# Mutating a nanobody against a bacterial cytoplasmic protein

Target, a bacterial cytoplasmic protein (possibly a single domain of it): MIESKEVATKISELMLNIGKELNESVFLVQEQCSESEFFIYRRQVGIIMGNILLDVLNPLYEKHADLKPRELK

Starting nanobody, numbered sequentially along the chain: EVQLQASGGGLVQAGGSLRLSCAASGRTDDLLLMAWFRQAPGKEREFVTAILLSSGSTSYTDSVKGRFTISRDNAKNTVYLEMNSLKPEDTAVYYCATTDNFRNFNFDSESMYDYWGQGTQVTVSS

A model of the two together, with the target as the first chain:
Amino acid sequence: MIESKEVATKISELMLNIGKELNESVFLVQEQCSESEFFIYRRQVGIIMGNILLDVLNPLYEKHADLKPRELK
Amino acid sequence: EVQLQASGGGLVQAGGSLRLSCAASGRTDDLLLMAWFRQAPGKEREFVTAILLSSGSTSYTDSVKGRFTISRDNAKNTVYLEMNSLKPEDTAVYYCATTDNFRNFNFDSESMYDYWGQGTQVTVSS
Repeated sequence: MIESKEVATKISELMLNIGKELNESVFLVQEQCSESEFFIYRRQVGIIMGNILLDVLNPLYEKHADLKPRELK
Repeated sequence: EVQLQASGGGLVQAGGSLRLSCAASGRTDDLLLMAWFRQAPGKEREFVTAILLSSGSTSYTDSVKGRFTISRDNAKNTVYLEMNSLKPEDTAVYYCATTDNFRNFNFDSESMYDYWGQGTQVTVSS
């Protein structure tokens, strides 16, 4: 568990950017690969993103709640 | 192509317990995340808890931590919500929801979930 708010901020920003890039890679495969390759790849990325979210980001935000991104209307 | 059936609701006195079930059927092999939401009369539907189906990692909204437990029975494609120490403010229709596709990290948002059950009523009397 990361105690430093400064380090936690950097890790949060890193993980959010990784999620964005992973999502973009799914679009690349969707556009340029077969339908079966796309569904297999998307599932693997989904597992990775789930682990980032619940095993890294969620514990980080429980310690540093003010870092959690807000989902506004 | 995925159907969810929520059950186990009922009337209970404050301090009591209930166990909700959400059974998934159809194309369930690719599901990633299961969640419970709830909606009290006249209020917006709110996130309660979620479980990551690959690892079993969980998240809970603050108002239910220590009282509610989400779990999964892999053999039955079913998740459970064990609700203990129930309070009148837990009164709501409880919905289960799932997705086979992460689009972002907003697991506590309704827009993350593509498939929804019909809900089960939980009523907690004082």

All structures and binding outcomes described here were computed, not measured.

## 1. N106S

N106S, in the nanobody's CDR3 loop, left predicted binding about unchanged. Asn106 had rested against target Glu71, whereas the shorter serine only grazed Glu71 and Leu72. That contact seemed to contribute little, and the starting design remained the parent sequence.

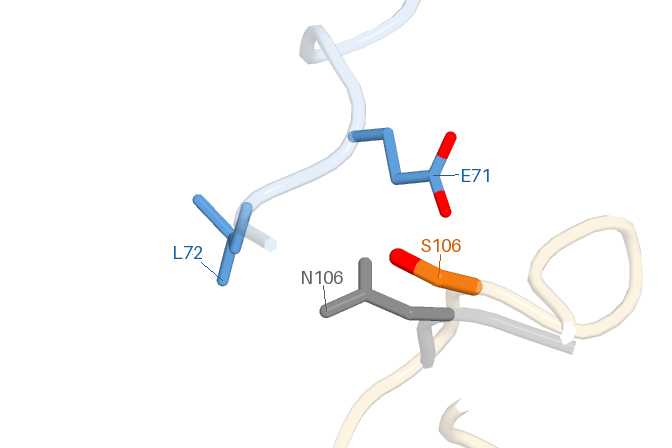
N106S beside target Glu71 and Leu72, with the old side chain gray, the new one orange and target residues blue. Throughout, dashed lines are the polar contacts of just the one model drawn; only those that persist from model to model count as bonds in the text.

## 2. R103F

The CDR3 variant R103F was neither a better nor a poorer predicted binder. Arg103 had hydrogen-bonded to target Asn23 through its backbone. Phenylalanine lost that bond and only brushed Asn23 and Met49, so its ring gained little hydrophobic contact. It was not kept.

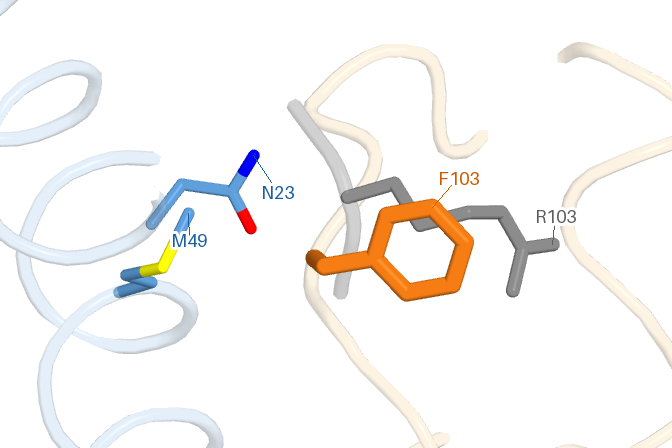
R103F with target Asn23 and Met49.

## 3. D30E

In CDR1, D30E made no real difference to the prediction. Asp30 had both packed against target Arg43 and formed a salt bridge with it. The longer glutamate kept only the packing, suggesting that the charge pair was dispensable. Asp30 stayed.

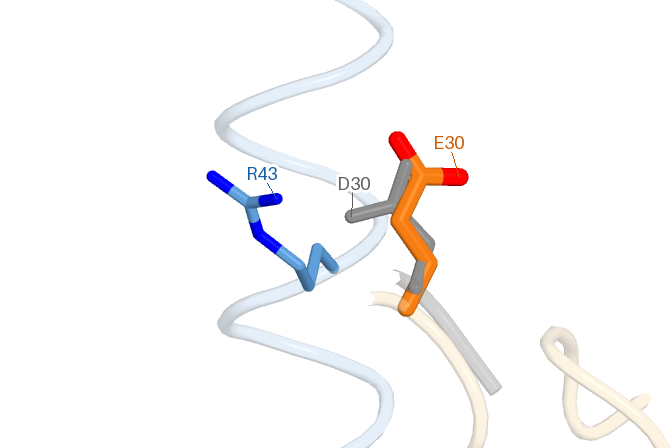
D30E next to target Arg43.

## 4. F105V

F105V gave a better predicted binder and became the parent sequence. In CDR3, Phe105 had lain in a hydrophobic patch formed by target Leu16, Gly19, Met49, Ile52, Leu53 and Leu57. Valine kept the leucine contacts and reached target Pro69.

The surroundings shifted too. Nanobody Ser54 met target Ile47, Ser109 hydrogen-bonded to target Glu71, and Phe107 moved from target Leu53 to Asn58, while Asn101 and Arg103 lost contacts. Since valine covered less of the patch, the gain may have come from this rearrangement.

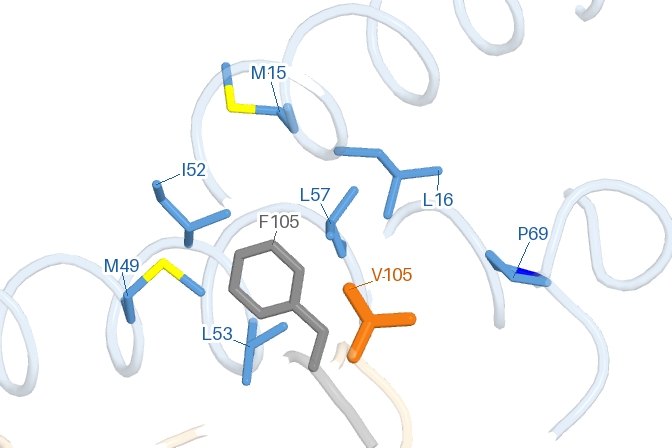
F105V among target Leu16, Met49, Ile52, Leu53, Leu57 and Pro69.

## 5. S57R/F102M/V105F

S57R/F102M/V105F was predicted to bind about as well as the parent sequence. In CDR2, Arg57 replaced serine's hydrogen bond to target Asp55 with a salt bridge, and also packed on target Leu54 and bonded to its backbone. In CDR3, Met102 kept phenylalanine's contacts with target Gly46 and Met49 but lost Gly50 and Leu53. Phe105 refilled the hydrophobic patch and reached target Leu72. Gains and losses may have cancelled, and the set was dropped.

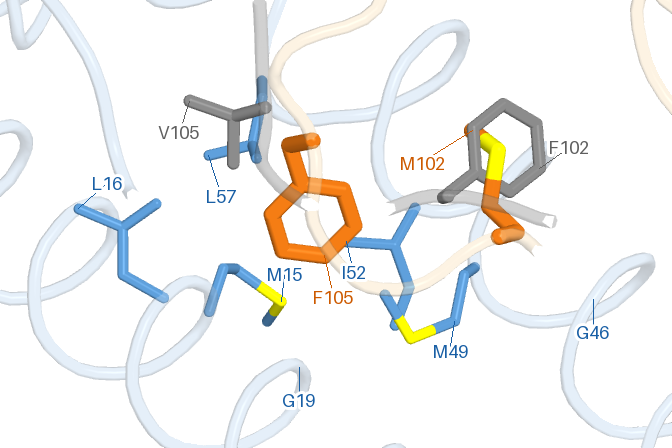
V105F and F102M with target Leu16, Gly19, Gly46, Met49, Ile52 and Leu57.

## 6. F102M/V105F/F107I

A better predicted binder came from F102M/V105F/F107I, which became the parent sequence. Met102 lay against target Met49 and Gly50, and Phe105 again spanned the patch from target Leu16 to Leu72. Where Phe107 had touched target Leu54 and Asn58, Ile107 packed on Leu53, an aliphatic partner well suited to it.

This variant differed from the previous one only in having Ile107 and retaining Ser57. That hinted that isoleucine fitted well beside Phe105, although no mutation in the set was isolated.

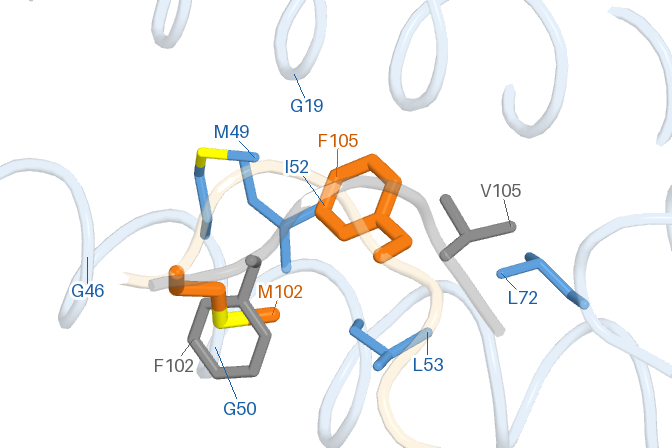
V105F and F102M with target Gly19, Gly46, Met49, Gly50, Ile52, Leu53 and Leu72.

## 7. D30E

On the new parent sequence, D30E was again neutral for predicted binding. Aspartate and glutamate both hydrogen-bonded to target Arg43 through the backbone, an interaction that need not depend on side-chain length. Asp30 was retained.

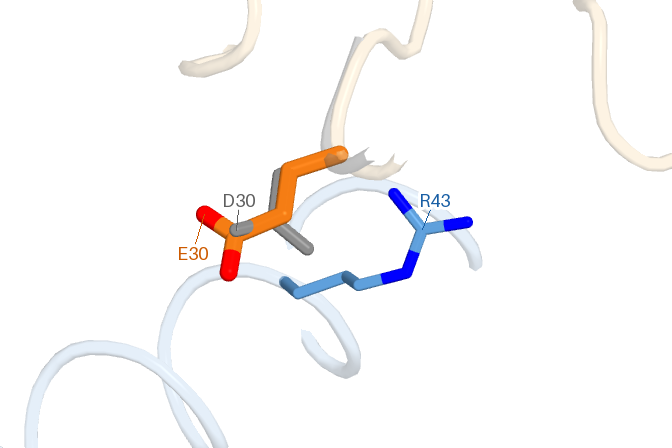
D30E alongside target Arg43.

## 8. F105L

F105L was a far poorer predicted binder and was discarded. Leucine held on to target Met49 and Leu53 but lost Leu16, Gly19, Ile52, Leu57 and Leu72. Hydrophobicity alone was evidently not enough. Valine had done well when Phe102 and Phe107 were present, so the need for a broad ring at 105 probably depended on the rest of the loop.

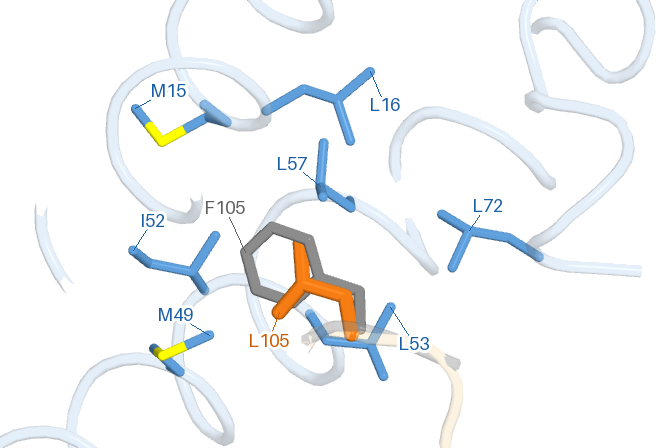
F105L amid target Leu16, Met49, Ile52, Leu53, Leu57 and Leu72.

## 9. D29P/S57K/F105A

D29P/S57K/F105A also produced a far poorer predicted binder. In CDR1, Pro29 made a backbone hydrogen bond to target Arg43, which Asp29 had only skimmed. Lys57 kept the packing on target Leu54 and formed a salt bridge with Asp55. Ala105, however, scarcely reached target Leu53 and left the rest of the patch vacant. Given the leucine result, losing the ring was the likeliest cause. None of these mutations was kept.

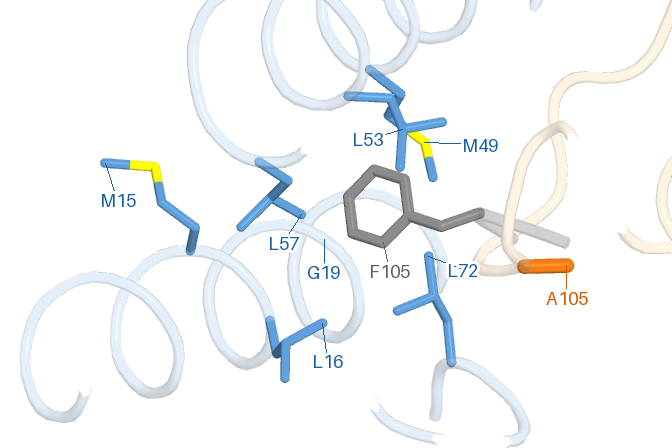
F105A facing target Leu16, Gly19, Met49, Leu53, Leu57 and Leu72.

## 10. N104L

With N104L in CDR3, the nanobody was a poorer predicted binder. Asn104 had hardly met target Met49, while leucine packed on Gly19, Lys20, Met49 and Leu72. Meanwhile, nanobody Phe105 lost target Leu16, Asp100 lost its salt bridge to target Arg42, and Asp30 lost its bond to target Arg43. Leucine may have competed with Phe105 for space and displaced the loop. Asn104 stayed.

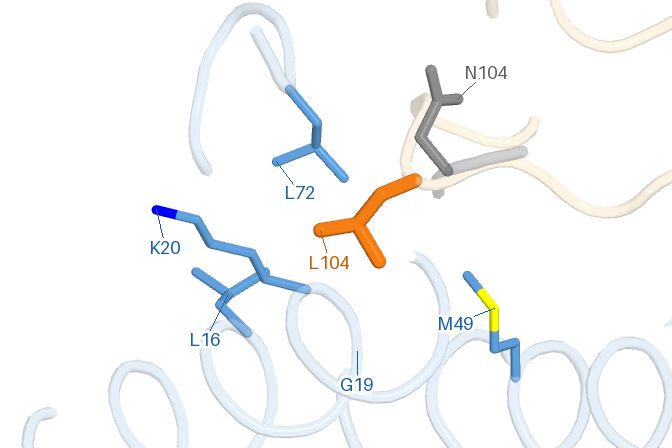
N104L with target Leu16, Gly19, Lys20, Met49 and Leu72.

## 11. L32W

The CDR1 mutation L32W made a far poorer predicted binder and was rejected. Leu32 had sat against target Gly46, where the lack of a side chain allows a close approach to the helix. With tryptophan, the complex could not be modelled reliably, so there were no new contacts to interpret. The indole may simply have been too large.

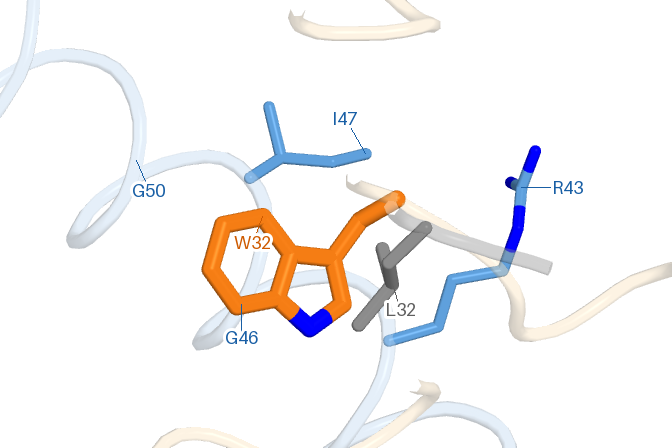
L32W near target Arg43, Gly46, Ile47 and Gly50.

## 12. S57Y

Predicted binding held steady with S57Y. Like serine, tyrosine packed on target Leu54, but it hydrogen-bonded to Asn58 instead of Asp55. Some contacts elsewhere disappeared, including the salt bridge between nanobody Lys65 and target Glu62. The position appeared to have room for a large residue without rewarding it, and Ser57 remained.

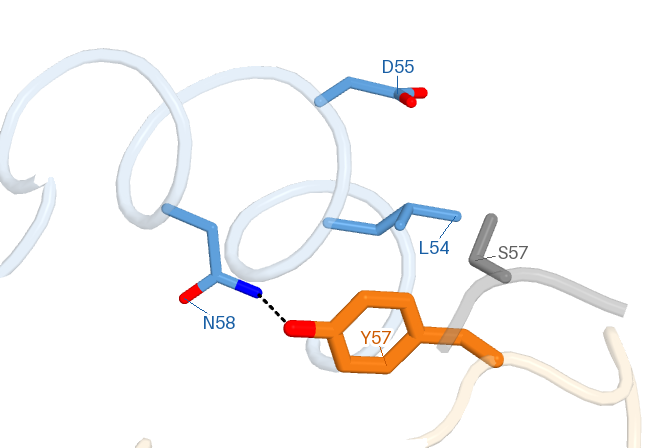
S57Y with target Leu54, Asp55 and Asn58.

## 13. R103D

R103D was an equivalent predicted binder despite reversing the charge. Arg103 had only brushed target Asn23 and Met49, and Asp103 made a backbone hydrogen bond to Asn23. Together with the neutral R103F, this suggested that the side chain mattered little. The parent sequence was unchanged.

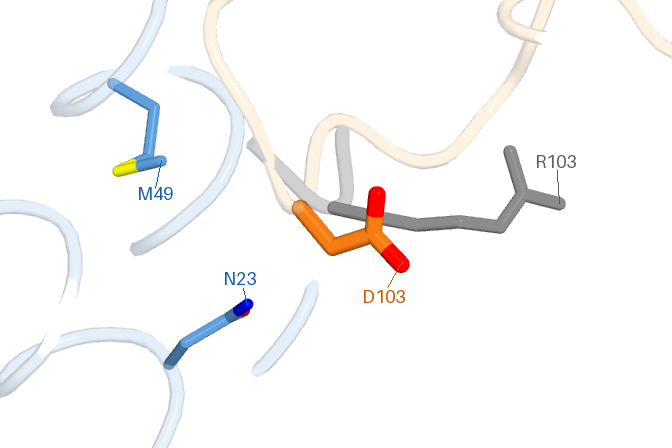
R103D beside target Asn23 and Met49.

## 14. S54A/M102D/R103F

The combination S54A/M102D/R103F was a far poorer predicted binder and was not adopted. In CDR2, Ala54 preserved serine's contact with target Ile47. Asp102 left methionine's place on target Met49 and Gly50 to pair with Arg42, which nanobody Asp100 and Asn101 no longer contacted. Phe103 moved onto target Gly46, Met49, Gly50 and Leu53.

R103F alone had been neutral on the starting design, so suspicion fell on Asp102. A charge at this nonpolar surface may have forced the loop to rearrange, though it was not tested separately.

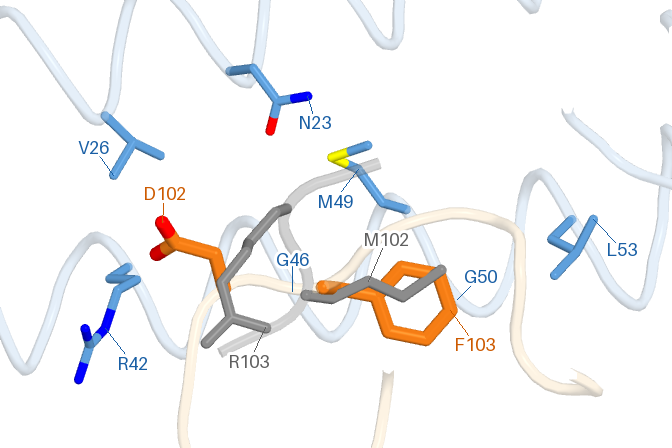
R103F and M102D with target Asn23, Arg42, Gly46, Met49, Gly50 and Leu53.

## 15. S54G/D100E/D108W

S54G/D100E/D108W yielded a poorer predicted binder and was set aside. Gly54 lost serine's contact with target Ile47. In CDR3, Glu100 failed to keep aspartate's salt bridge to target Arg42, despite having the same charge. Trp108 packed on target Leu53 and Leu72, whereas Asp108 had only skirted Glu71, Leu72 and Lys73. Either lost contact, or the bulk of tryptophan, could have been responsible.

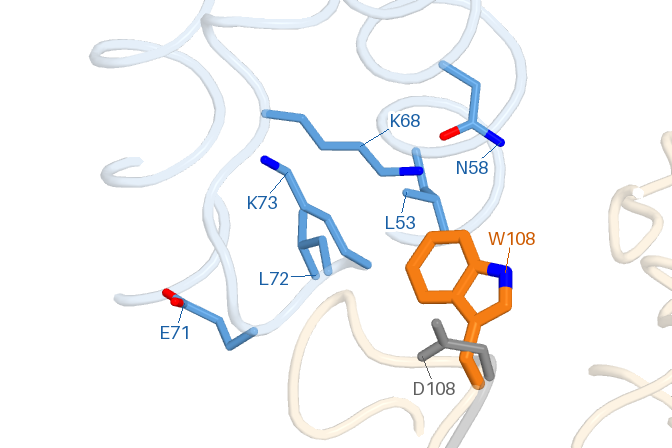
D108W with target Leu53, Asn58, Lys68, Glu71, Leu72 and Lys73.

## 16. D29K

The prediction hardly moved with D29K. Both aspartate and lysine lay at the fringe of the interface, making only glancing contact with target Arg43, which probably explained why the charge was unimportant. Asp29 was kept.

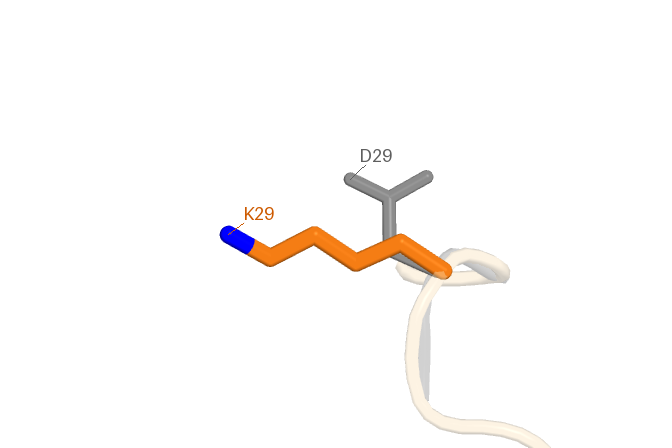
D29K, with no target residue close enough to be drawn.

## 17. D108V

D108V was a better predicted binder and became the parent sequence. Valine, like aspartate, only skirted target Glu71, Leu72 and Lys73, so direct contacts did not explain the gain. Nearby, nanobody Asn106 exchanged its packing on target Glu71 for a hydrogen bond to that residue's backbone and packing on Leu72. Removing a negative charge near Glu71 may have let the loop settle against the target's C-terminal end.

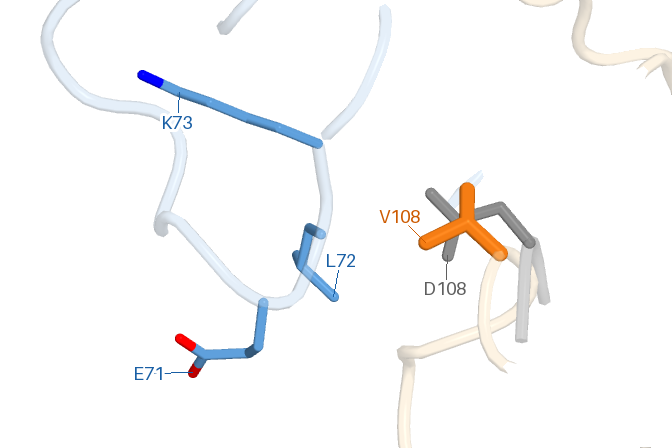
D108V near target Glu71, Leu72 and Lys73.

## 18. L32Y

L32Y gave a poorer predicted binder, so Leu32 stayed. Tyrosine extended leucine's contact with target Gly46 to Arg43 and Ile47, but other nanobody residues lost theirs: Asp30 with target Arg43, Ser54 with target Ile47, and Met102 with target Leu53. As with tryptophan, the ring was probably too bulky for this close approach.

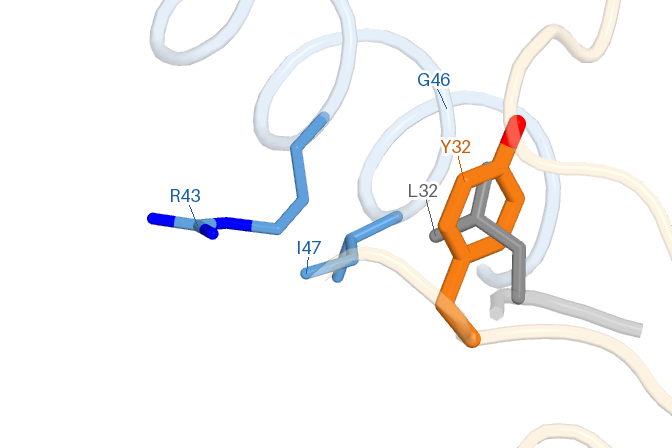
L32Y against target Arg43, Gly46 and Ile47.

## 19. L31W

In CDR1, L31W was a comparable predicted binder and was not carried forward. Neither leucine nor tryptophan did more than graze target Arg43. Nanobody Leu32 and Leu52 picked up contacts with target Ile47 and Asn51, respectively, without evident benefit. Unlike position 32, this one seemed to have room for bulk.

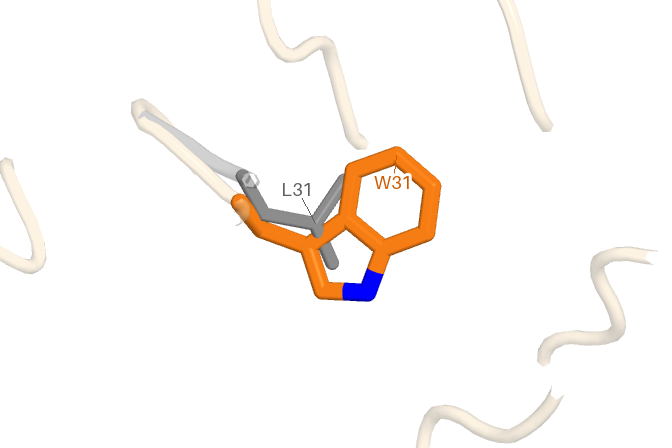
L31W, with no target residue near enough to appear.

## The final design and what the target wants

The best design was variant 17, which differed from the start by F102M/F107I/D108V. It was a far better predicted binder than the starting nanobody, and its interface was modelled with confidence.

Final sequence: EVQLQASGGGLVQAGGSLRLSCAASGRTDDLLLMAWFRQAPGKEREFVTAILLSSGSTSYTDSVKGRFTISRDNAKNTVYLEMNSLKPEDTAVYYCATTDNMRNFNIVSESMYDYWGQGTQVTVSS

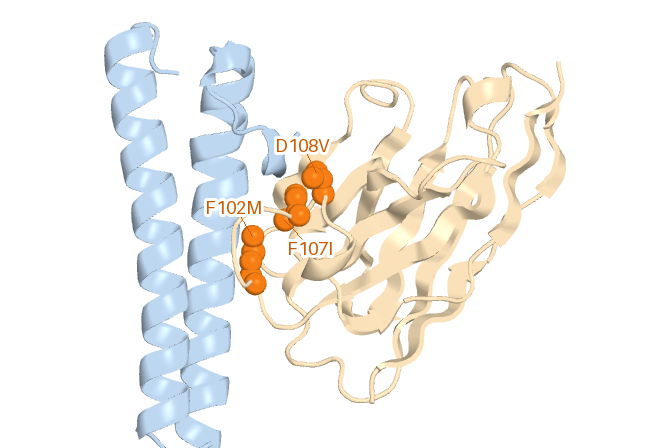
The final complex, with the target pale blue, the nanobody pale orange and side chains that differ from the start as orange spheres.

The predictions favored a hydrophobic CDR3 laid against the target's helices. Phe105 was central, covering target Leu16, Gly19, Met49, Ile52, Leu53, Leu57 and Leu72. Met102 on target Met49, Gly50 and Leu53, and Ile107 on Leu53, completed this surface. With those neighbors, position 105 needed its ring, although valine had worked in an earlier loop. Position 108 did better with valine than aspartate, and position 32 preferred leucine against target Gly46.

Around this core, the favored design kept Asp100 paired with target Arg42, Ser54 against target Ile47, and hydrogen bonds from Ser57, Ser59 and Asn106 to target Asp55, Asn58 and the Glu71 backbone, respectively. Nanobody positions 29, 30, 31, 57, 103 and 106 tolerated the single mutations tried there.

The predictions argued against large aromatics at nanobody position 32, leucine at 104, shrinking Phe105 in the final loop and, less certainly, a negative charge at 102. Extra contacts were a poor guide when they came at the expense of existing ones.